User: An exposed tryptophan lies among the strands of this site, with leucine, asparagine and arginine side chains nearby. The target is a nuclear transport factor 2 family protein, and the design is a 66-residue minibinder.

Target: MKKDIPQHKVEDLAIAIIPREKGDTPEAEDLWDTYIINLRDAPIKNVLINSRGYGEINGEKMKTTILRHYFEEIGPLHIAKIEPIQTKLFQITNEYWVSFSFDGYMYDKKYVFVRGSISEENFTTIPFINKKGVMIR

Starting binder: QNSAIDFGDVKVREISPNIYELILIDDDGDDKIFEAYAKLFAIRSGYKQARFERKSDNIATVELIQ

Structure prediction before any mutation:
Amino acid sequence: MKKDIPQHKVEDLAIAIIPREKGDTPEAEDLWDTYIINLRDAPIKNVLINSRGYGEINGEKMKTTILRHYFEEIGPLHIAKIEPIQTKLFQITNEYWVSFSFDGYMYDKKYVFVRGSISEENFTTIPFINKKGVMIR
Amino acid sequence: QNSAIDFGDVKVREISPNIYELILIDDDGDDKIFEAYAKLFAIRSGYKQARFERKSDNIATVELIQ
């Protein structure tokens, strides 16, 4: 490489995990949805989101496959759905590593939902959607 | 010599000047995923463009273009 580029802080991007409406399918109580929220009044581009879980369930180490998601662009002040998440994974840590480009620079940030943190006691109102969930900014 | 560019769960290895191998950790990617990695890698490295070529389901080479 010609030169290392300094990392920039990510301040206007959030990850949220939101329960599904209780519905007529059995899976609705076993699955929530994950979202990325662009809180900046400008688009971000080339967005890569890697999710992984790690920890222990019943004393045995557990590590999920890394899942990768791509958005060519997320518009200003906009929420986008990433993937469903099984509620059984709330027993372990769930990490979302986000990378994107903005204004000619690359940014990244890890969002870590430590085991047990995805629960109703940690609910907040989620921007741009009429729902509550657990959010890290 | 290795500029540790560990972002998004990808390993990066320099093959020759301006040519790198990108190896996805743990799972496969598609062309859009590799294109995004290549673009972000070029931007982070201070280059204007990148070309990529798939070598396998989880490996691509990337040429950085000034």

Expert: All structures and binding outcomes here are computational estimates, and none has been measured.

User: What happens with Ile43 to Asn, in the binder's helix?

Expert: Predicted binding is reduced. Ile43 rests against target Tyr105 and Met106, whereas asparagine reaches only Met106. A small polar amide probably suits this greasy patch poorly, and isoleucine stays.

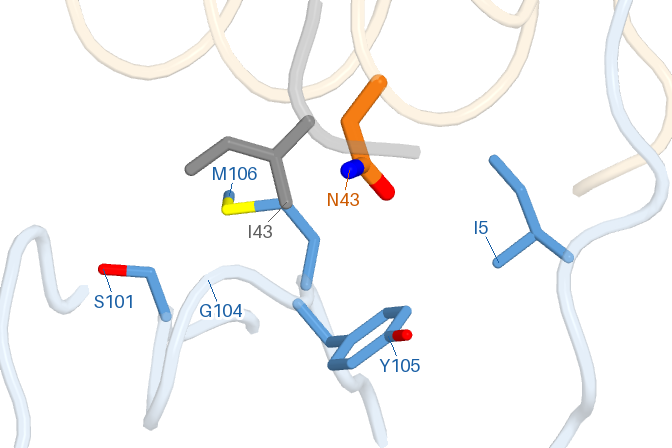
Ile43 to Asn beside target Tyr105 and Met106, with the old side chain gray, the new one orange and target residues blue. Only one of the repeated predictions is pictured each time, with dashes for its possible hydrogen bonds; some don't hold up in repeat predictions, and the text doesn't count them.

User: And Ile25 to Met, in a binder loop?

Expert: This variant also reduces predicted binding and is dropped. Ile25 lies against target Ile66 and hydrogen-bonds through its backbone to target Arg68. Methionine merely grazes Arg68, and binder Gly8 and Asp9 lose backbone hydrogen bonds, so the branched side chain may help seat both loops.

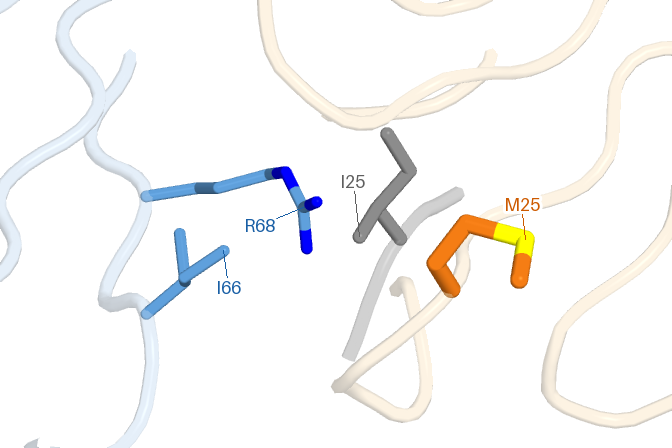
Ile25 to Met near target Ile66 and Arg68.

User: What about Ile33 to Gln, in the helix?

Expert: Predicted binding is reduced, so Ile33 remains. It nestles among target Leu48, Arg68 and Tyr70, where a nonpolar side chain plausibly fits better. The variant cannot be placed reliably, leaving glutamine's contacts unknown.

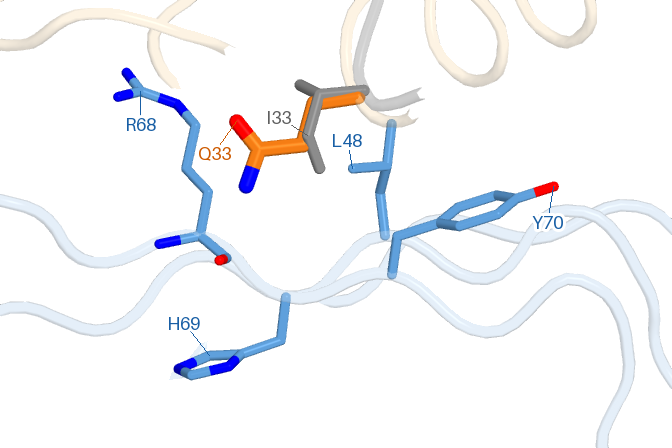
Ile33 to Gln with target Leu48, Arg68 and Tyr70.

User: How does Tyr47 to Arg, in a loop, fare?

Expert: It leaves predicted binding essentially unchanged and is not adopted. Neither side chain keeps up a contact with the target.

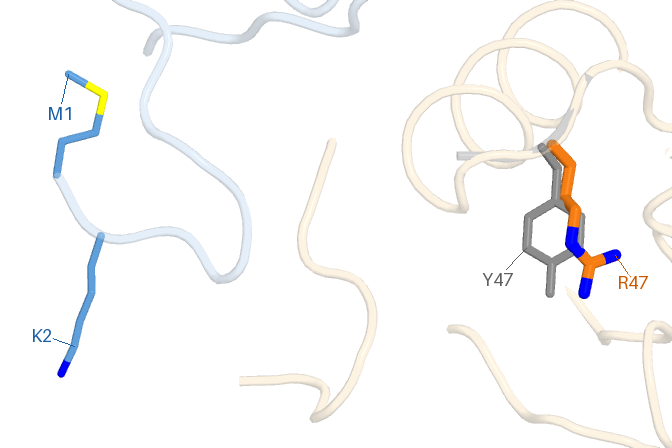
Tyr47 to Arg with target Met1 and Lys2.

User: What does the loop mutation Asp26 to Phe do?

Expert: It reduces predicted binding, and the starting design stands. Asp26 touches target Ile66 and hydrogen-bonds to its backbone. A phenyl ring cannot make that bond, which may explain the loss, though the variant's placement is uncertain.

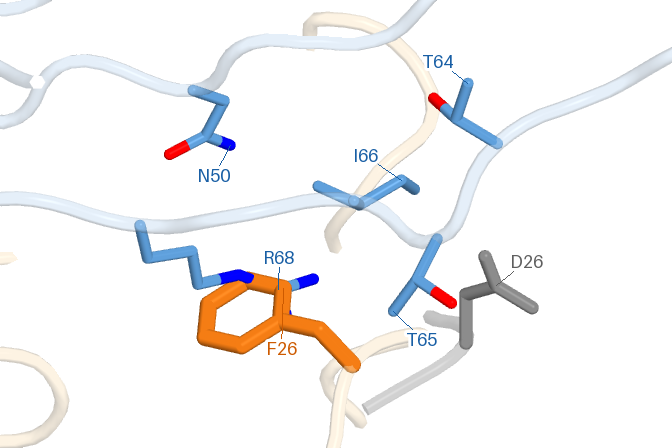
Asp26 to Phe, laid onto the earlier design's pose, near target Ile66 and Arg68.

User: And Gly8 to Leu, in the loop after the first strand?

Expert: Predicted binding is greatly improved, making this the best design so far. Glycine offers only a backbone hydrogen bond to target Asn50. Leucine keeps it and settles against target Leu48, Trp97, Ser99 and Met106. Filling that largely hydrophobic space seems to outweigh some packing lost by binder Ile33, Ala36 and Leu40.

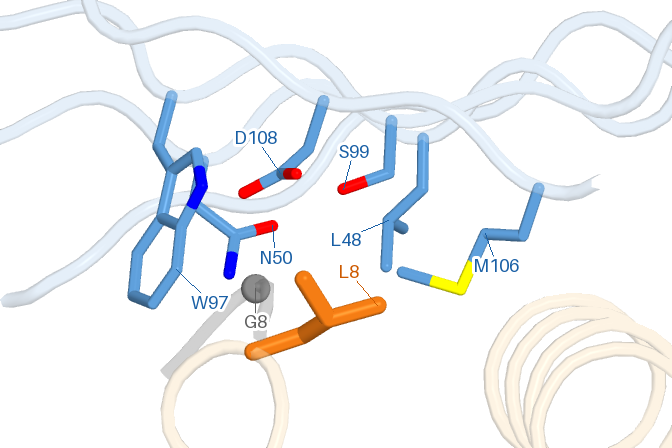
Gly8 to Leu among target Leu48, Trp97, Ser99 and Met106.

User: What about Ala36 to Gly in the helix, together with Glu53 to Leu in the fourth strand?

Expert: The pair improves predicted binding, and both mutations join Leu8. Ala36 leans on target Tyr70, which glycine hardly reaches, while position 53 has no lasting target contact either way. Binder Asp26 gains a salt bridge to target Arg68 as Ile25 loses its backbone bond there, and binder Leu40 regains target Ser99. Neither mutation can be credited separately.

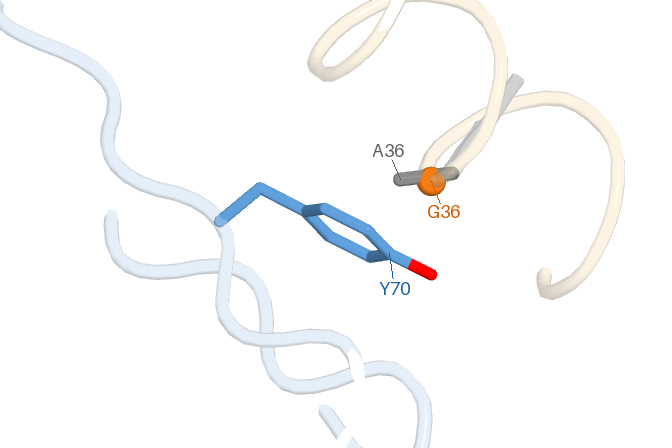
Ala36 to Gly beside target Tyr70.

User: How does the loop mutation Asp9 to Gly compare?

Expert: Predicted binding is sharply reduced, so Asp9 stays. On the target, it forms a salt bridge with Arg52, hydrogen-bonds to Asn50, contacts Ile66 and Trp97, and bonds through its backbone to Arg68. Glycine retains only glancing contacts, so losing that network is the likely cause.

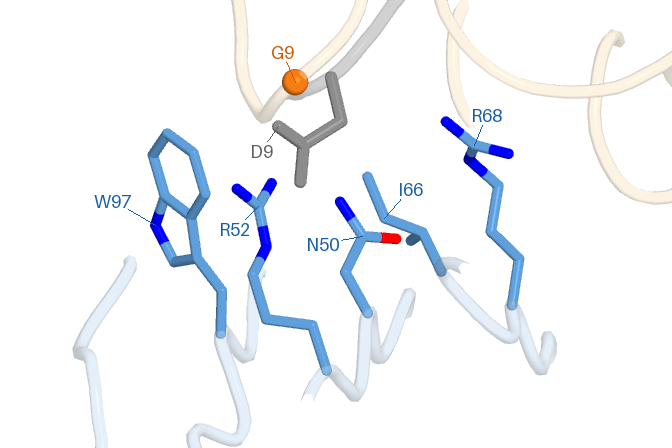
Asp9 to Gly with target Asn50, Arg52, Arg68 and Trp97.

User: And Asp27 to Thr, also in a loop?

Expert: Predicted binding is about the same, and the mutation is not kept. Asp27 just brushes target Arg68, while threonine hydrogen-bonds to it and to the backbone of target Ile66. Binder Ile25 recovers its bond to Arg68, but Asp26 loses its salt bridge, perhaps cancelling the gains.

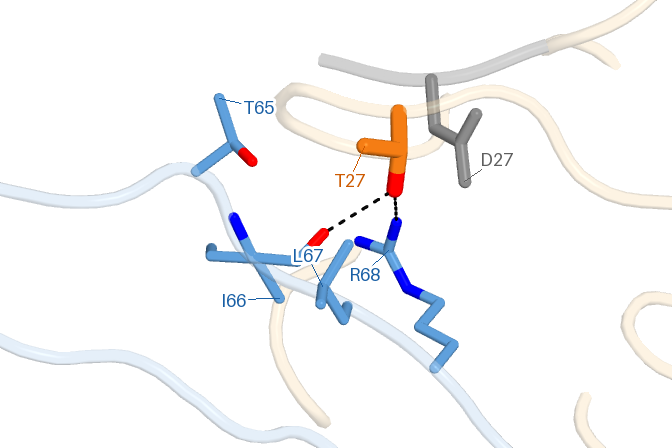
Asp27 to Thr near target Ile66 and Arg68.

User: What comes of Phe41 to Tyr, in the helix?

Expert: This improves predicted binding, and Tyr41 enters the best design so far. Neither residue steadily touches the target, so the contacts do not explain the gain.

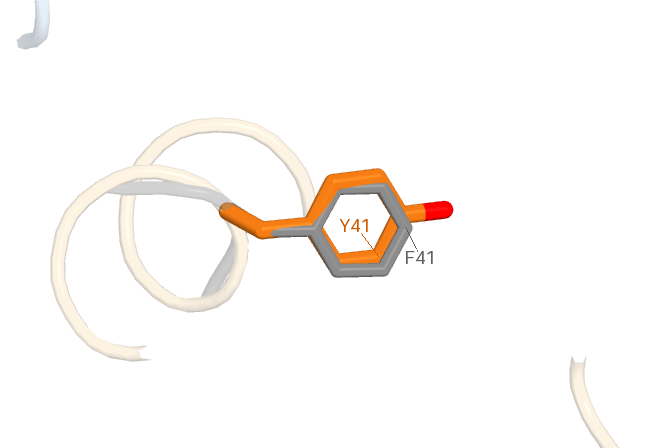
Phe41 to Tyr, with no target residue close enough to draw.

User: What about Leu8 to Trp, combined with Arg44 to Thr in the helix?

Expert: Predicted binding is greatly reduced, and both are discarded. Tryptophan adds hydrogen bonds to target Ser99 and Arg68 but gives up leucine's packing with target Leu48 and Trp97. Binder Asp9 also loses its bond to target Asn50. Thr44 sits against target Met106, which Arg44 only skims. The large ring may crowd the site, although the two mutations cannot be disentangled.

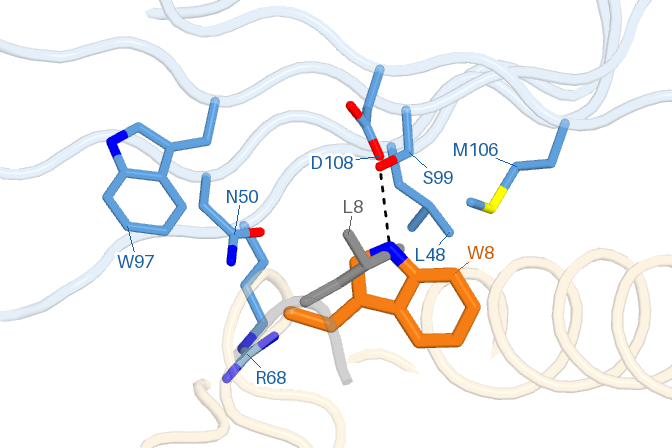
Leu8 to Trp among target Leu48, Trp97, Ser99 and Met106.

User: How does Asp9 to Gln fare?

Expert: It strongly reduces predicted binding. Glutamine preserves the contact with target Ile66 and the backbone bond to Arg68, but loses target Asn50, Arg52 and Trp97. Together with the glycine variant, this suggests a need for a short, negatively charged side chain. Aspartate is retained.

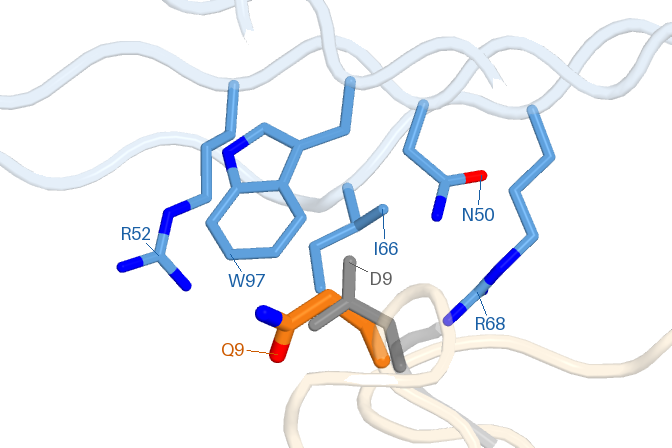
Asp9 to Gln with target Asn50, Arg52, Ile66 and Arg68.

User: And Leu40 to Phe, in the helix?

Expert: A large reduction in predicted binding follows, so leucine stays. Leu40 fits against target Asn46, Leu48, Ser99, Phe100 and Met106, of which phenylalanine keeps only Met106. Binder Phe7 and Leu8 also lose touch with that methionine. The rigid ring is probably the wrong shape despite being hydrophobic.

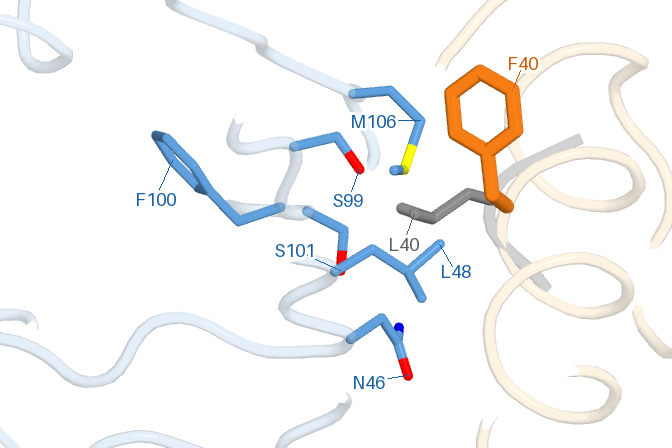
Leu40 to Phe among target Asn46, Leu48, Ser99 and Met106.

User: What does Tyr37 to Trp do, a helical turn away?

Expert: Predicted binding is greatly reduced, and tyrosine is kept. Tyr37 lies against target Leu48 and Arg68 while hydrogen-bonding to target Asn50 and Arg68. Tryptophan only grazes Leu48, and the binder shifts, with its Ala4 replacing Leu8 at Leu48 and Asn50. Both the added bulk and the missing hydroxyl may contribute.

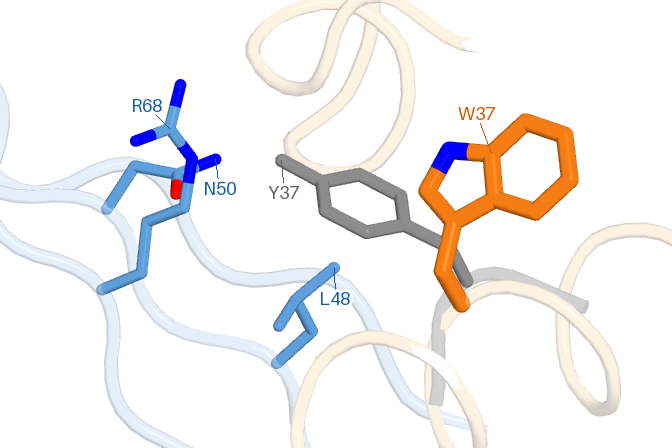
Tyr37 to Trp near target Leu48, Asn50 and Arg68.

User: What about Lys39 to Met, in the same helix?

Expert: This variant sharply reduces predicted binding and is set aside. Both side chains rest against target Asn46, so the contacts offer no explanation. Losing the positive charge could matter, but that is conjecture.

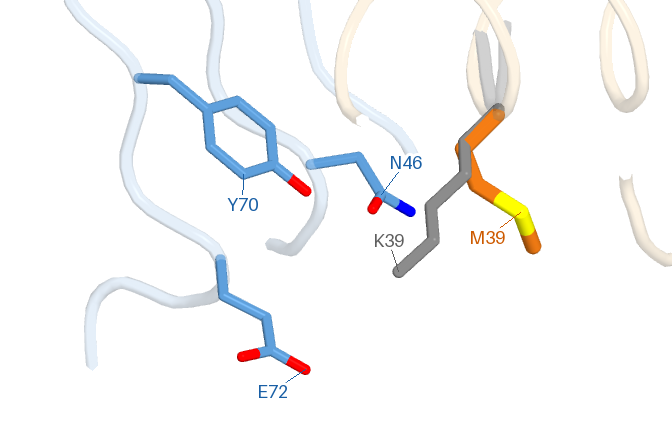
Lys39 to Met with target Asn46, Tyr70 and Glu72.

User: And Gly36 to Leu together with Lys39 to Met?

Expert: Against the best design so far, predicted binding is greatly reduced, and neither is kept. Leu36 presses on target Asn46 and Tyr70, where glycine only brushes Tyr70, and Met39 moves from Asn46 to target Met106. The binder shifts, and its Leu8 leaves target Leu48 and Ser99. Since Lys39 to Met is costly alone, Leu36's effect is unclear.

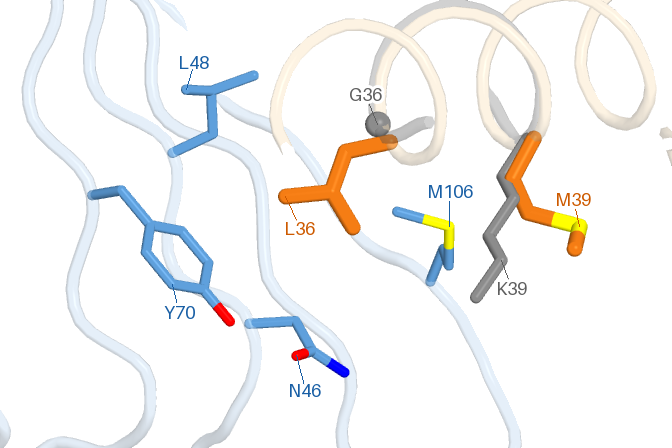
Gly36 to Leu and Lys39 to Met near target Asn46, Tyr70 and Met106, with the old binder laid onto the new pose.

User: How does Ile43 to Tyr compare?

Expert: Predicted binding is practically unchanged, and isoleucine stays. Tyrosine trades target Tyr105 and Met106 for Ser101 and Gly104, while binder Leu8 loses target Leu48. Unlike asparagine, it finds replacement packing, which may compensate.

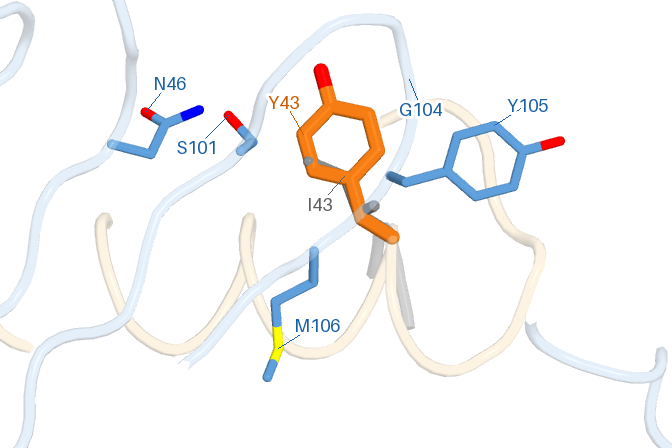
Ile43 to Tyr beside target Ser101, Gly104, Tyr105 and Met106.

User: Which design is best overall?

Expert: It is the one carrying Gly8 to Leu, Ala36 to Gly, Phe41 to Tyr and Glu53 to Leu. Its predicted binding is greatly improved over the start, and its interface is modelled with confidence.

Final binder: QNSAIDFLDVKVREISPNIYELILIDDDGDDKIFEGYAKLYAIRSGYKQARFLRKSDNIATVELIQ

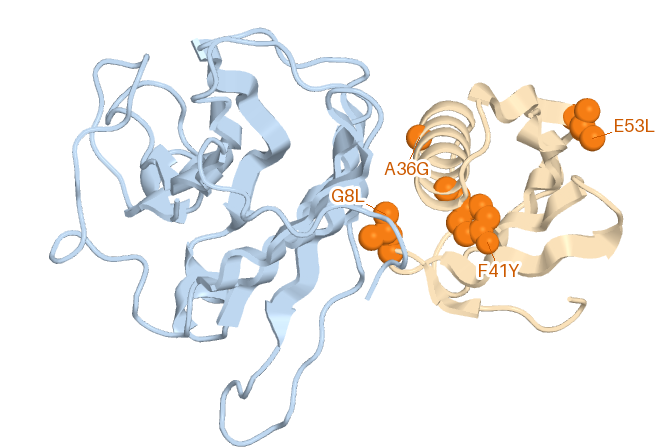
The final complex, with the target pale blue, the binder pale orange and side chains that differ from the start as orange spheres.

User: What does this target want from a binder?

Expert: The predictions favor closely fitted hydrophobic side chains beside a precise polar network. In the binder's loop, that means leucine at position 8, against target Leu48, Trp97 and Met106, and aspartate at 9, facing target Asn50 and Arg52. In the helix, they favor tyrosine at 37 for hydrogen bonds to target Asn50 and Arg68, lysine at 39, leucine at 40, isoleucine at 33, and isoleucine or tyrosine at 43. Binder Ile25 and Asp26 are preferred near target Ile66 and Arg68. Binder Tyr41 and the pairing of Gly36 with Leu53 help for less evident reasons.

The predictions disfavor removing the charge at binder positions 9, 26 or 39, placing polar amides at 33 or 43, and introducing bulkier aromatic side chains at 37, 40 and possibly 8.